Fitting a Minibinder to a Mixed Polar and Apolar Hydrolase Surface

A surface that intersperses acidic groups and amides with aromatic and aliphatic side chains poses a problem of desolvation. A binder can gain by covering the apolar groups, but it must compensate the neighbouring polar groups for the water they lose. The site considered here, on a P-loop containing nucleoside triphosphate hydrolase protein from leotiomyceta, is of this kind.

The target sequence is: MANSDPDSPVVSILFLGDAGCGKSTFFSRISQGAVGQQADRRIAPLRDGDQPFVYDIKFCNRPFRFRLYDTASPENWKLLRPDVVVLCFDVSQRLSMIHMQRYWINETIKSFMQERELPIIVLGLKRDLRSEEDPNGIIYPQEAYRIAQEMRCDKYMECSAVTGELLKEAWEDICKTGAQTTNKVDGLQGLSEGGCLIM

The starting binder, a helical protein of 78 residues, is: MRPEELSANQLLSMFTGEELRELEEIEEYEDMVEYLEEKGLRERIREYADVWDAIGESYDYEELLELIWRAVERYRRR

Folding the sequences together gives this model.
């Protein structure tokens, strides 16, 4: 059956962002597995006390164990040693993007990047709520890409956990980014290439 | 970074939800090209920093369109 080998590389992913920006819904949706589960879209909420949420996933027949945390984790998130940080904001709430720019990126640098580098992904959540009629001004994707670049983050992506739009794609990319960090640990080779290697 | 290393999510996140749903309905490559031209992608692409950094000096707009098409096709079959 599935090989949950305790020697599988462990990849810790820490999600940061304002309370209510959609992180918990994201965790609940990916816990259901496939996007568009047949039944009703109601999702049992995950308990904060059960963090880290653990997923065993194979890339190129290599097993990886992903541990997902956010700021509601029972462990003090500032003391974790994440391999990837995902900075989250709500596409429909400009204040959450401002807090990301002014607070969450700085906490990431202070807590985790004093003696090492790690990938930082910016994730726009609730993209289904983006509306031309928003009185606070729409956050178009171009603006979010620019802001992520200005923050020196590695990439920008969006999804909607409620509708599932781009959800599977975001999850896969986050996991692949995490798996790639184990390539840097493998020595002097740098980025992987050739055959079935993790890109 | 090379353009083929761009993920489908990096490419598709360039589009709003309305734009992505419209792209899903397009079944012919040439129709997608016309759609993206009407949306001004050729002029806007520099605003999508990750994507622009990947294609920058070797920029080939037709290659970008092919990458987008493949991402849309894969997404349609999700």
């Amino acid at each position: 059956m599935a090989n949950s080998d305790p020697d599988s590389p462990v990849v810790s992913i820490l999600f940061l962002g304002d309370a209510g920006c959609g992180k918990s819904t994201f965790f609940s949706r990916i816990s259901q597995g496939a996007v568009g589960q047949q039944a009703d879209r109601r999702i049992a909420p995950l308990r904060d006390g059960d963090q880290p949420f653990v997923y065993d996933i194979k890339f190129c027949n290599r097993p990886f164990r992903f541990r997902l945390y956010d700021t509601a984790s029972p462990e003090n998130w500032k003391l974790l040693r994440p391999d990837v940080v995902v900075l989250c904001f709500d596409v429909s709430q400009r204040l959450s993007m401002i807090h990301m720019q002014r607070y969450w990126i700085n906490e990431t640098i202070k807590s985790f990047m004093q003696e090492r580098e790690l990938p930082i992904i910016v994730l726009g959540l609730k993209r289904d709520l983006r509306s031309e009629e928003d009185p606070n001004g729409i956050i178009y994707p171009q603006e979010a890409y620019r802001i992520a670049q200005e923050m020196r983050c590695d990439k920008y992506m969006e999804c909607s956990a409620v509708t599932g739009e781009l959800l599977k794609e975001a999850w896969e990319d986050i996991c692949k980014t995490g798996a790639q960090t184990t390539n840097k640990v493998d020595g002097l080779q740098g980025l992987s290439e050739g055959g079935c290697l993790i890109m | 970074m090379r353009p083929e290393e761009l993920s489908a999510n990096q490419l598709l996140s360039m589009f709003t939800g309305e734009e992505l749903r419209e792209l899903e309905e397009i079944e012919e490559y040439e129709d997608m090209v016309e759609y993206l031209e009407e949306k001004g992608l050729r002029e806007r692409i520099r605003e999508y920093a990750d994507v622009w950094d990947a294609i920058g000096e070797s920029y080939d707009y037709e290659e970008l369109l092919e990458l987008i098409w493949r991402a849309v096709e894969r997404y349609r079959r999700r």

All structures and binding outcomes described here come from computational prediction, and none is measured. Each step edits the best binder so far, called the reference, and is compared with it.

1. The first step changes arginine 21 to glutamate and aspartate 50 to asparagine; relative to the reference, predicted binding deteriorates sharply. In the starting binder, Arg21 forms a salt bridge with target Glu165, while Asp50 rests against target Tyr145 and hydrogen-bonds to the backbone of target Tyr156. The variant cannot be placed reliably. Repulsion between the new glutamate and Glu165 is a plausible cause, although the two edits cannot be separated.

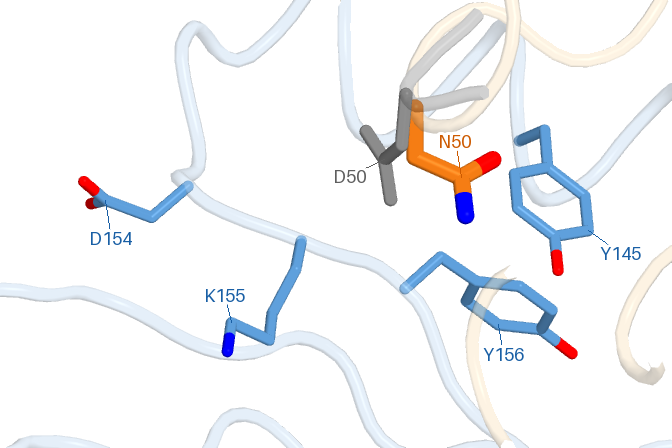
Aspartate 50 (gray) to asparagine (orange), overlaid on the reference pose, with target Tyr145, Asp154, Lys155 and Tyr156 in blue. In every panel, a dashed line is a polar contact in that particular model; the text counts only contacts that most of the models share.

2. Following the edits of glutamine 10 to glutamate, alanine 49 to serine and tyrosine 75 to isoleucine, the design is predicted to bind far more weakly. Binder Gln10 originally meets target Tyr145 and Lys155, and binder Ala49 meets target Gln149. Binder Tyr75 lies against target Leu166 and Glu169, hydrogen-bonding to the leucine's backbone. Isoleucine lacks both ring and hydroxyl, which may contribute, but no dependable arrangement emerges to show this.

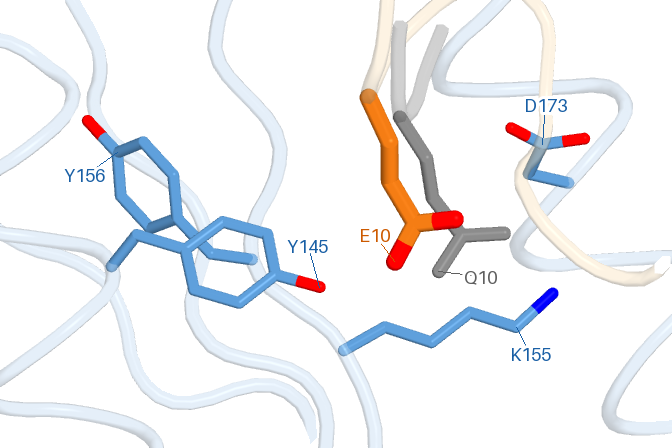
Glutamine 10 to glutamate, with target Tyr145, Lys155 and Tyr156.

3. Once serine 13 is changed to isoleucine and arginine 70 to glutamate, binding is expected to increase. Binder Ser13 touches target Met157 and Glu158 and hydrogen-bonds to the latter's backbone, whereas Ile13 settles against target Tyr156 and Glu158. The backbone hydrogen bond between binder Gln10 and target Tyr145 also disappears. Since position 70 makes no lasting contact in either form, apolar burial at position 13 is the likelier explanation. This variant becomes the reference.

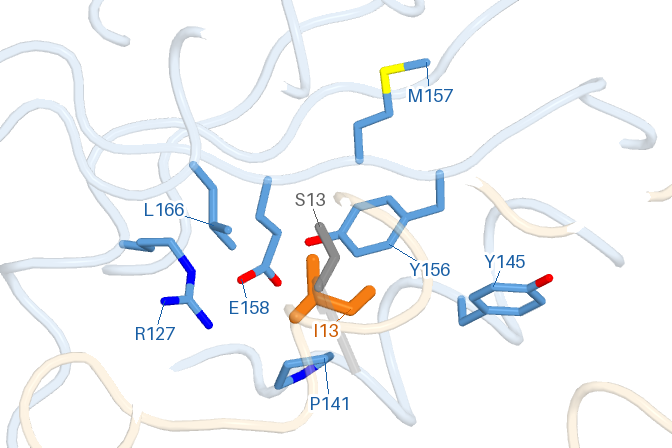
Serine 13 to isoleucine, with target Tyr156, Met157 and Glu158.

4. With methionine 1 changed to tryptophan and glycine 17 to tyrosine, the modelled binder engages the target less readily. Binder position 1, previously free, now spreads across target Tyr145, Ala148, Gln149 and Cys153 through Tyr156. Binder Tyr17 leans on target Glu165, which the glycine only grazes, and binder Trp52 gains a hydrogen bond to target Tyr145. These added contacts do not explain the decline, and the edits are dropped.

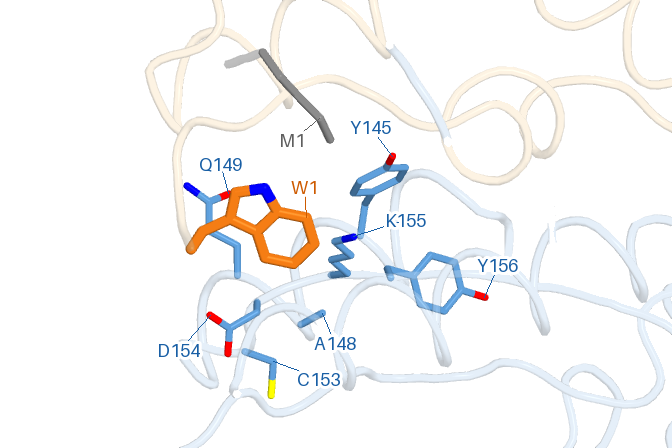
Methionine 1 to tryptophan, with the earlier binder overlaid on the new pose beside target Tyr145, Gln149 and Tyr156.

5. Applied to the reference, the edits of tyrosine 48 to arginine and tyrosine 75 to tryptophan disfavor predicted binding. Binder Tyr48 sits against target Gln142, but arginine only skims that residue and Pro141, and binder Glu47 loses its contact with Gln142. Binder Trp75 retains target Leu166 and Glu169 and adds Glu165. Looser packing around Gln142 may outweigh anything the larger ring provides.

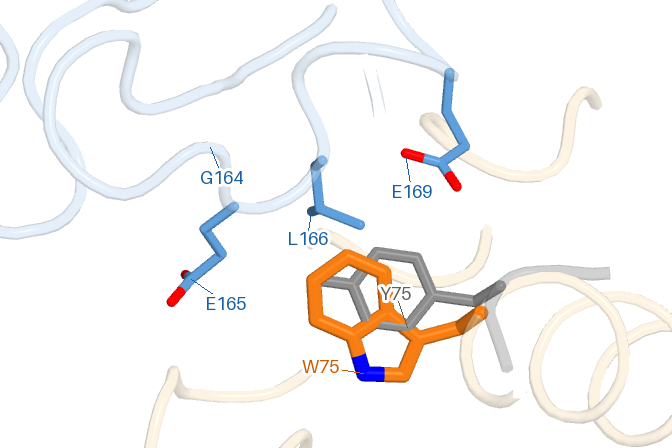
Tyrosine 75 to tryptophan, with target Glu165, Leu166 and Glu169.

6. This step changes isoleucine 13 to aspartate and phenylalanine 15 to tryptophan; computed binding deteriorates greatly. In the reference, binder Ile13 adjoins target Tyr156 and Glu158, and the backbone of binder Phe15 hydrogen-bonds to target Arg127. The variant has no well-defined placement. A carboxylate beside Glu158 would plausibly be repelled, and a bulkier ring might distort the binder's loop.

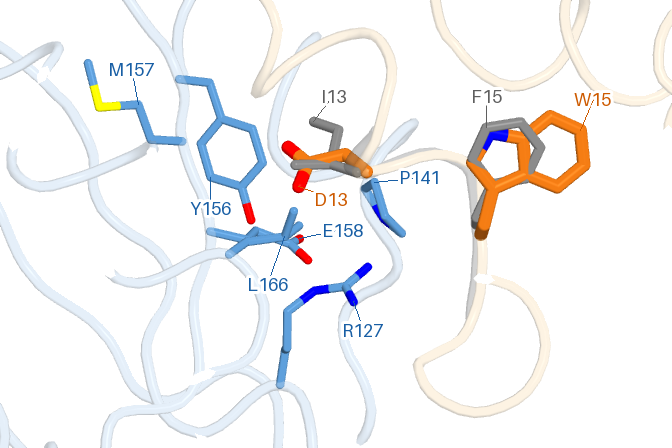
Isoleucine 13 to aspartate and phenylalanine 15 to tryptophan, overlaid on the reference pose near target Arg127, Tyr156 and Glu158.

7. After the edits of phenylalanine 15 to tyrosine and arginine 78 to glutamate, predicted binding is much weaker. No trustworthy complex results. Binder Arg78 only brushes target Lys168 in the reference, so suspicion falls on the loop that bonds to target Arg127. That bond uses the binder's backbone, however, and any effect of the added hydroxyl is presumably indirect.

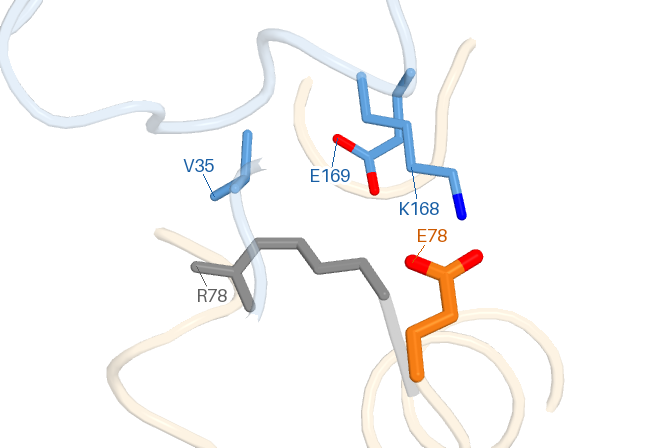
Arginine 78 to glutamate, overlaid on the reference pose near target Val35, Lys168 and Glu169.

8. Once leucine 12 and arginine 78 are each changed to tyrosine, binding is expected to fall steeply. Binder Leu12 makes an aliphatic contact with target Leu166, while binder Arg78 is peripheral. A longer, hydroxyl-bearing ring may not fit the leucine's space, although the variant's position is too uncertain to confirm this.

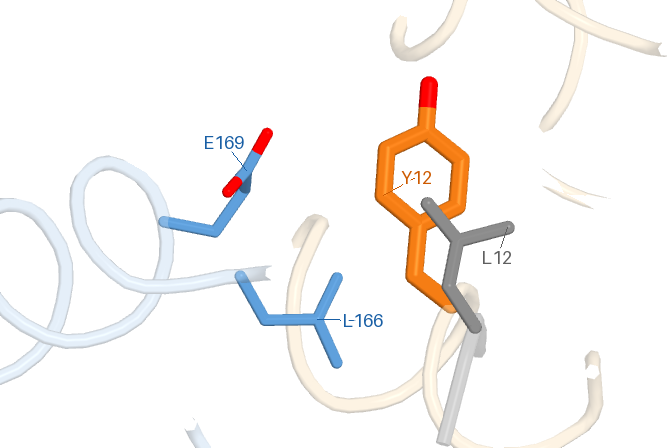
Leucine 12 to tyrosine, with target Leu166 and Glu169.

9. With leucine 20 changed to serine and tryptophan 52 to valine, the design is predicted to bind far less readily. Binder Leu20 covers target Glu165 and Leu166, whereas binder Trp52 has no persistent partner on the target. The variant finds no reliable orientation. Serine probably leaves Leu166 poorly covered, though removing the tryptophan could also disturb the binder's fold.

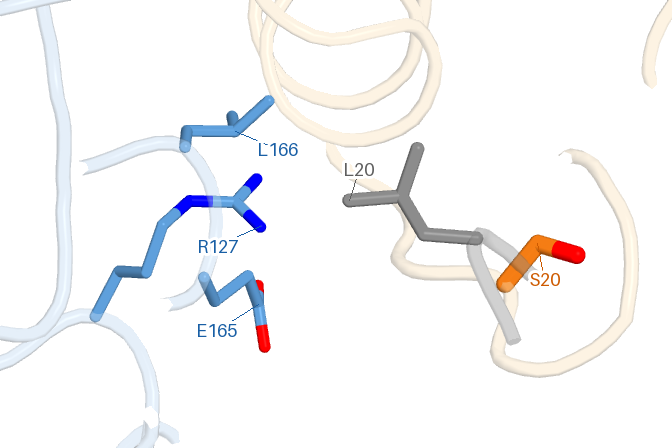
Leucine 20 to serine, overlaid on the reference pose near target Arg127, Glu165 and Leu166.

10. Introduced into the reference, the edits of serine 7 to phenylalanine and isoleucine 13 to methionine disfavor modelled binding. Phenylalanine forfeits the serine's hydrogen bond to target Asp173 and finds no replacement. The binder shifts, with its Met13 reaching additionally to target Arg127, Pro141, Met157 and Leu166. Binder Val51 replaces Glu47 against target Gln142, and binder Asn9 loses its packing with target Met157 and Glu169. The losses at positions 7 and 9 may exceed the methionine's gains.

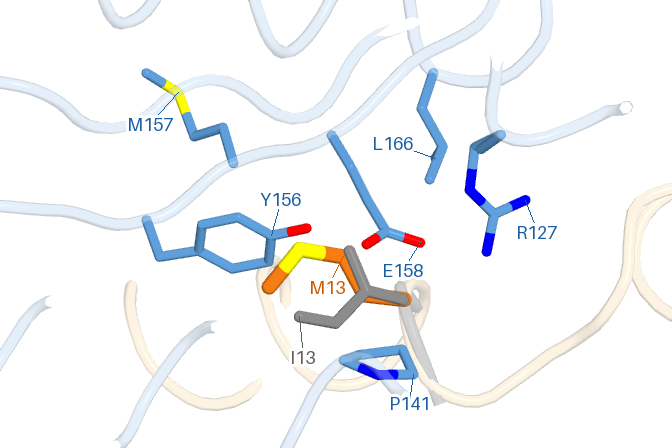
Isoleucine 13 to methionine, with target Arg127, Pro141, Tyr156 and Glu158.

11. Here glycine 17 is changed to tyrosine and arginine 78 to asparagine; predicted binding deteriorates severely. Binder Tyr17 again meets target Glu165, and binder Asn78 makes only glancing contact with target Gly36, Gln37 and Lys168. Packing even increases at target Tyr145 and Gln149, so the contacts leave the result unexplained. The tyrosine is shared with step 4, which suggests, without proving, that position 17 tolerates it poorly.

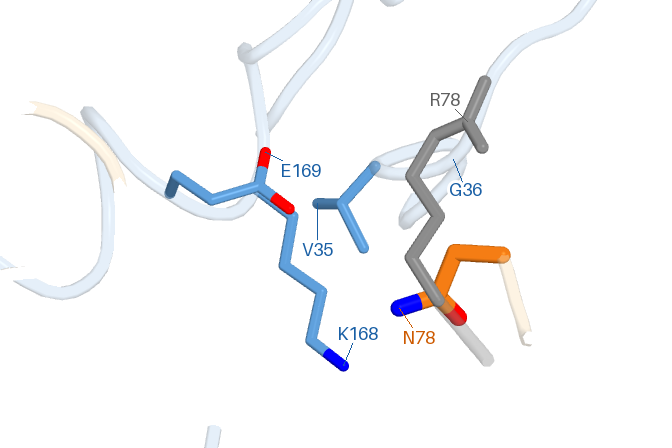
Arginine 78 to asparagine, with target Gly36, Lys168 and Glu169.

12. Following the edits of asparagine 9 to serine, valine 51 to methionine and arginine 78 to aspartate, the design is predicted to bind about as strongly as before. Binder Ser9 keeps target Glu169 but loses Met157, while binder Met51 newly reaches target Gln142 and Tyr145. Binder Arg74 gains a backbone hydrogen bond to target Lys168, binder Glu47 leaves Gln142, and position 78 stays marginal. Gains and losses may cancel, and the reference is retained.

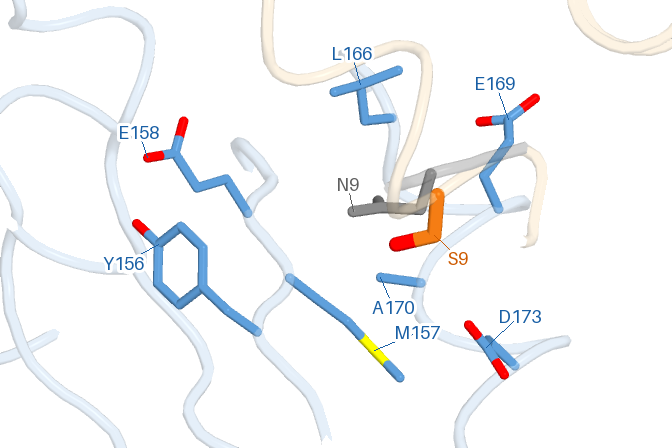
Asparagine 9 to serine, with target Met157, Glu169 and Ala170.

13. Once proline 3 is changed to serine and tryptophan 52 to tyrosine, binding is expected to rise. Position 3 stays clear of steady contact, but binder Tyr52 lies against target Tyr145, which the tryptophan does not consistently engage. Binder Ile13 also reaches Tyr145, and new hydrogen bonds join binder Tyr48 to the backbone of target Gln142 and the backbone of binder Ala54 to target Gln149. The smaller aromatic ring may let the helices seat more closely. Both edits are carried forward.

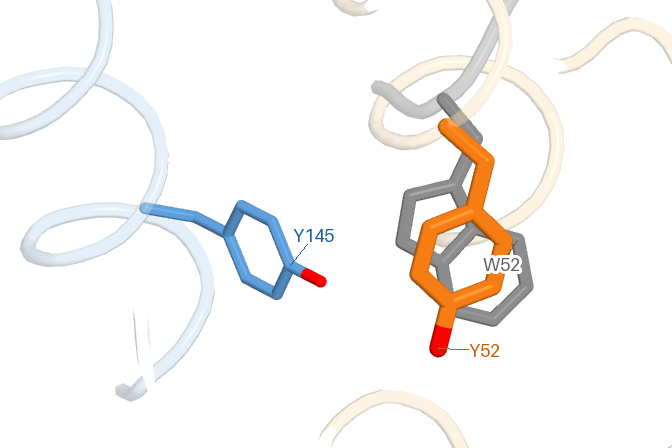
Tryptophan 52 to tyrosine, with target Tyr145.

14. With glutamate 5 changed to arginine, leucine 12 to histidine and leucine 20 to lysine, the modelled binder associates much less readily. Binder Glu5 has no stable target contact, but both leucines abut target Leu166. No credible complex is obtained. Together with steps 8 and 9, the result suggests that Leu166 needs apolar neighbours, even though a lysine could in principle pair with target Glu165.

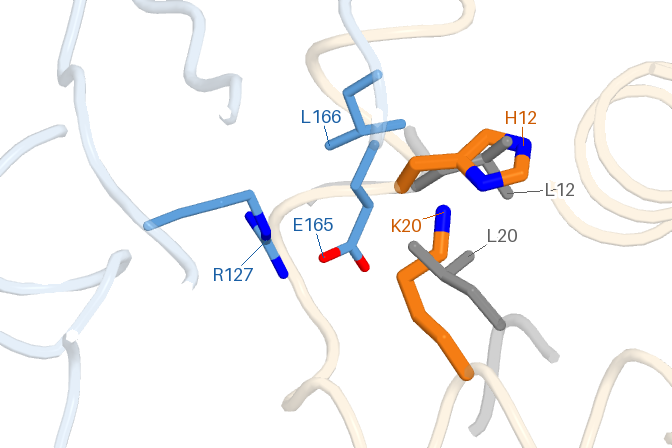
Leucine 20 to lysine and leucine 12 to histidine, with target Arg127, Glu165 and Leu166.

15. Applied to the reference, the edits of alanine 8 to threonine, leucine 36 to isoleucine and tyrosine 48 to phenylalanine favor predicted binding. Binder Thr8 rests on target Glu169, which alanine scarcely reaches, while position 36 remains outside the interface. Binder Phe48 keeps the packing against target Pro141 and Gln142 without the tyrosine's hydrogen bonds, suggesting that the ring matters more than the hydroxyl. Binder Gln10 and Ile55 gain contacts with target Tyr145, and the backbone of binder Arg78 bonds to target Lys168. Binder Ser7 loses its packing with target Asp173 but remains hydrogen-bonded to it. All three edits are kept.

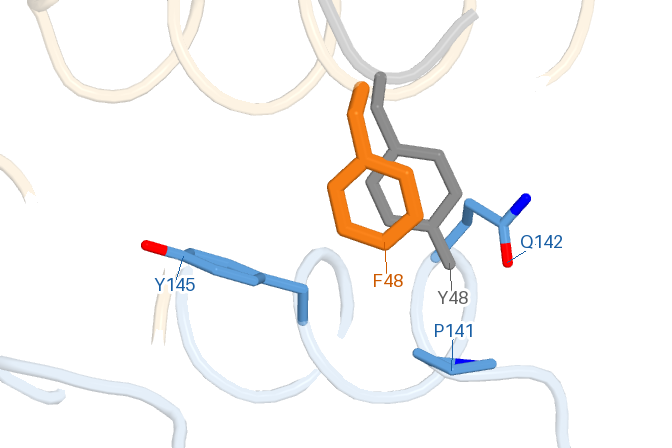
Tyrosine 48 to phenylalanine, with target Pro141, Gln142 and Tyr145.

The best design combines the edits of steps 3, 13 and 15. Its interface is modelled with confidence, and it is predicted to bind far better than the starting binder.

Its sequence is: MRSEELSTNQLLIMFTGEELRELEEIEEYEDMVEYIEEKGLRERIREFADVYDAIGESYDYEELLELIWEAVERYRRR

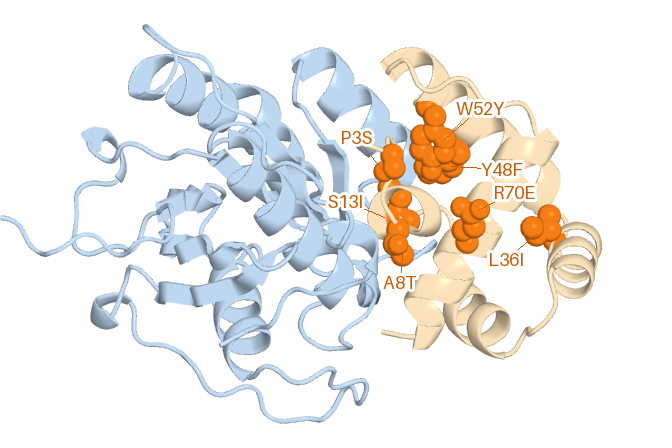
The final complex, with the target in pale blue, the binder in pale orange and side chains that differ from the start as orange spheres.

The predictions favor apolar cover over two regions of this target, although every step combines edits and individual preferences remain inferences. Target Leu166 is best served by binder Leu12 and Leu20, with Tyr75 supplying both a ring and a hydrogen bond. The region around target Pro141, Gln142 and Tyr145 suits isoleucine at binder position 13, phenylalanine at 48 and tyrosine at 52, supported by aliphatic side chains at 51 and 55.

Compact polar groups complete the favored interface. Binder Ser7 bonds to target Asp173, binder Thr8 and Asn9 lie against target Glu169, and the binder's backbone at positions 13 and 15 holds target Arg127. The predictions argue against acidic residues at binder positions 13 and 21, polar replacements for the leucines at 12 and 20, arginine at 48, and added aromatic bulk at 7, 15 or 17. Extra contacts alone are an unreliable guide, since several variants that gain them are predicted to bind more weakly.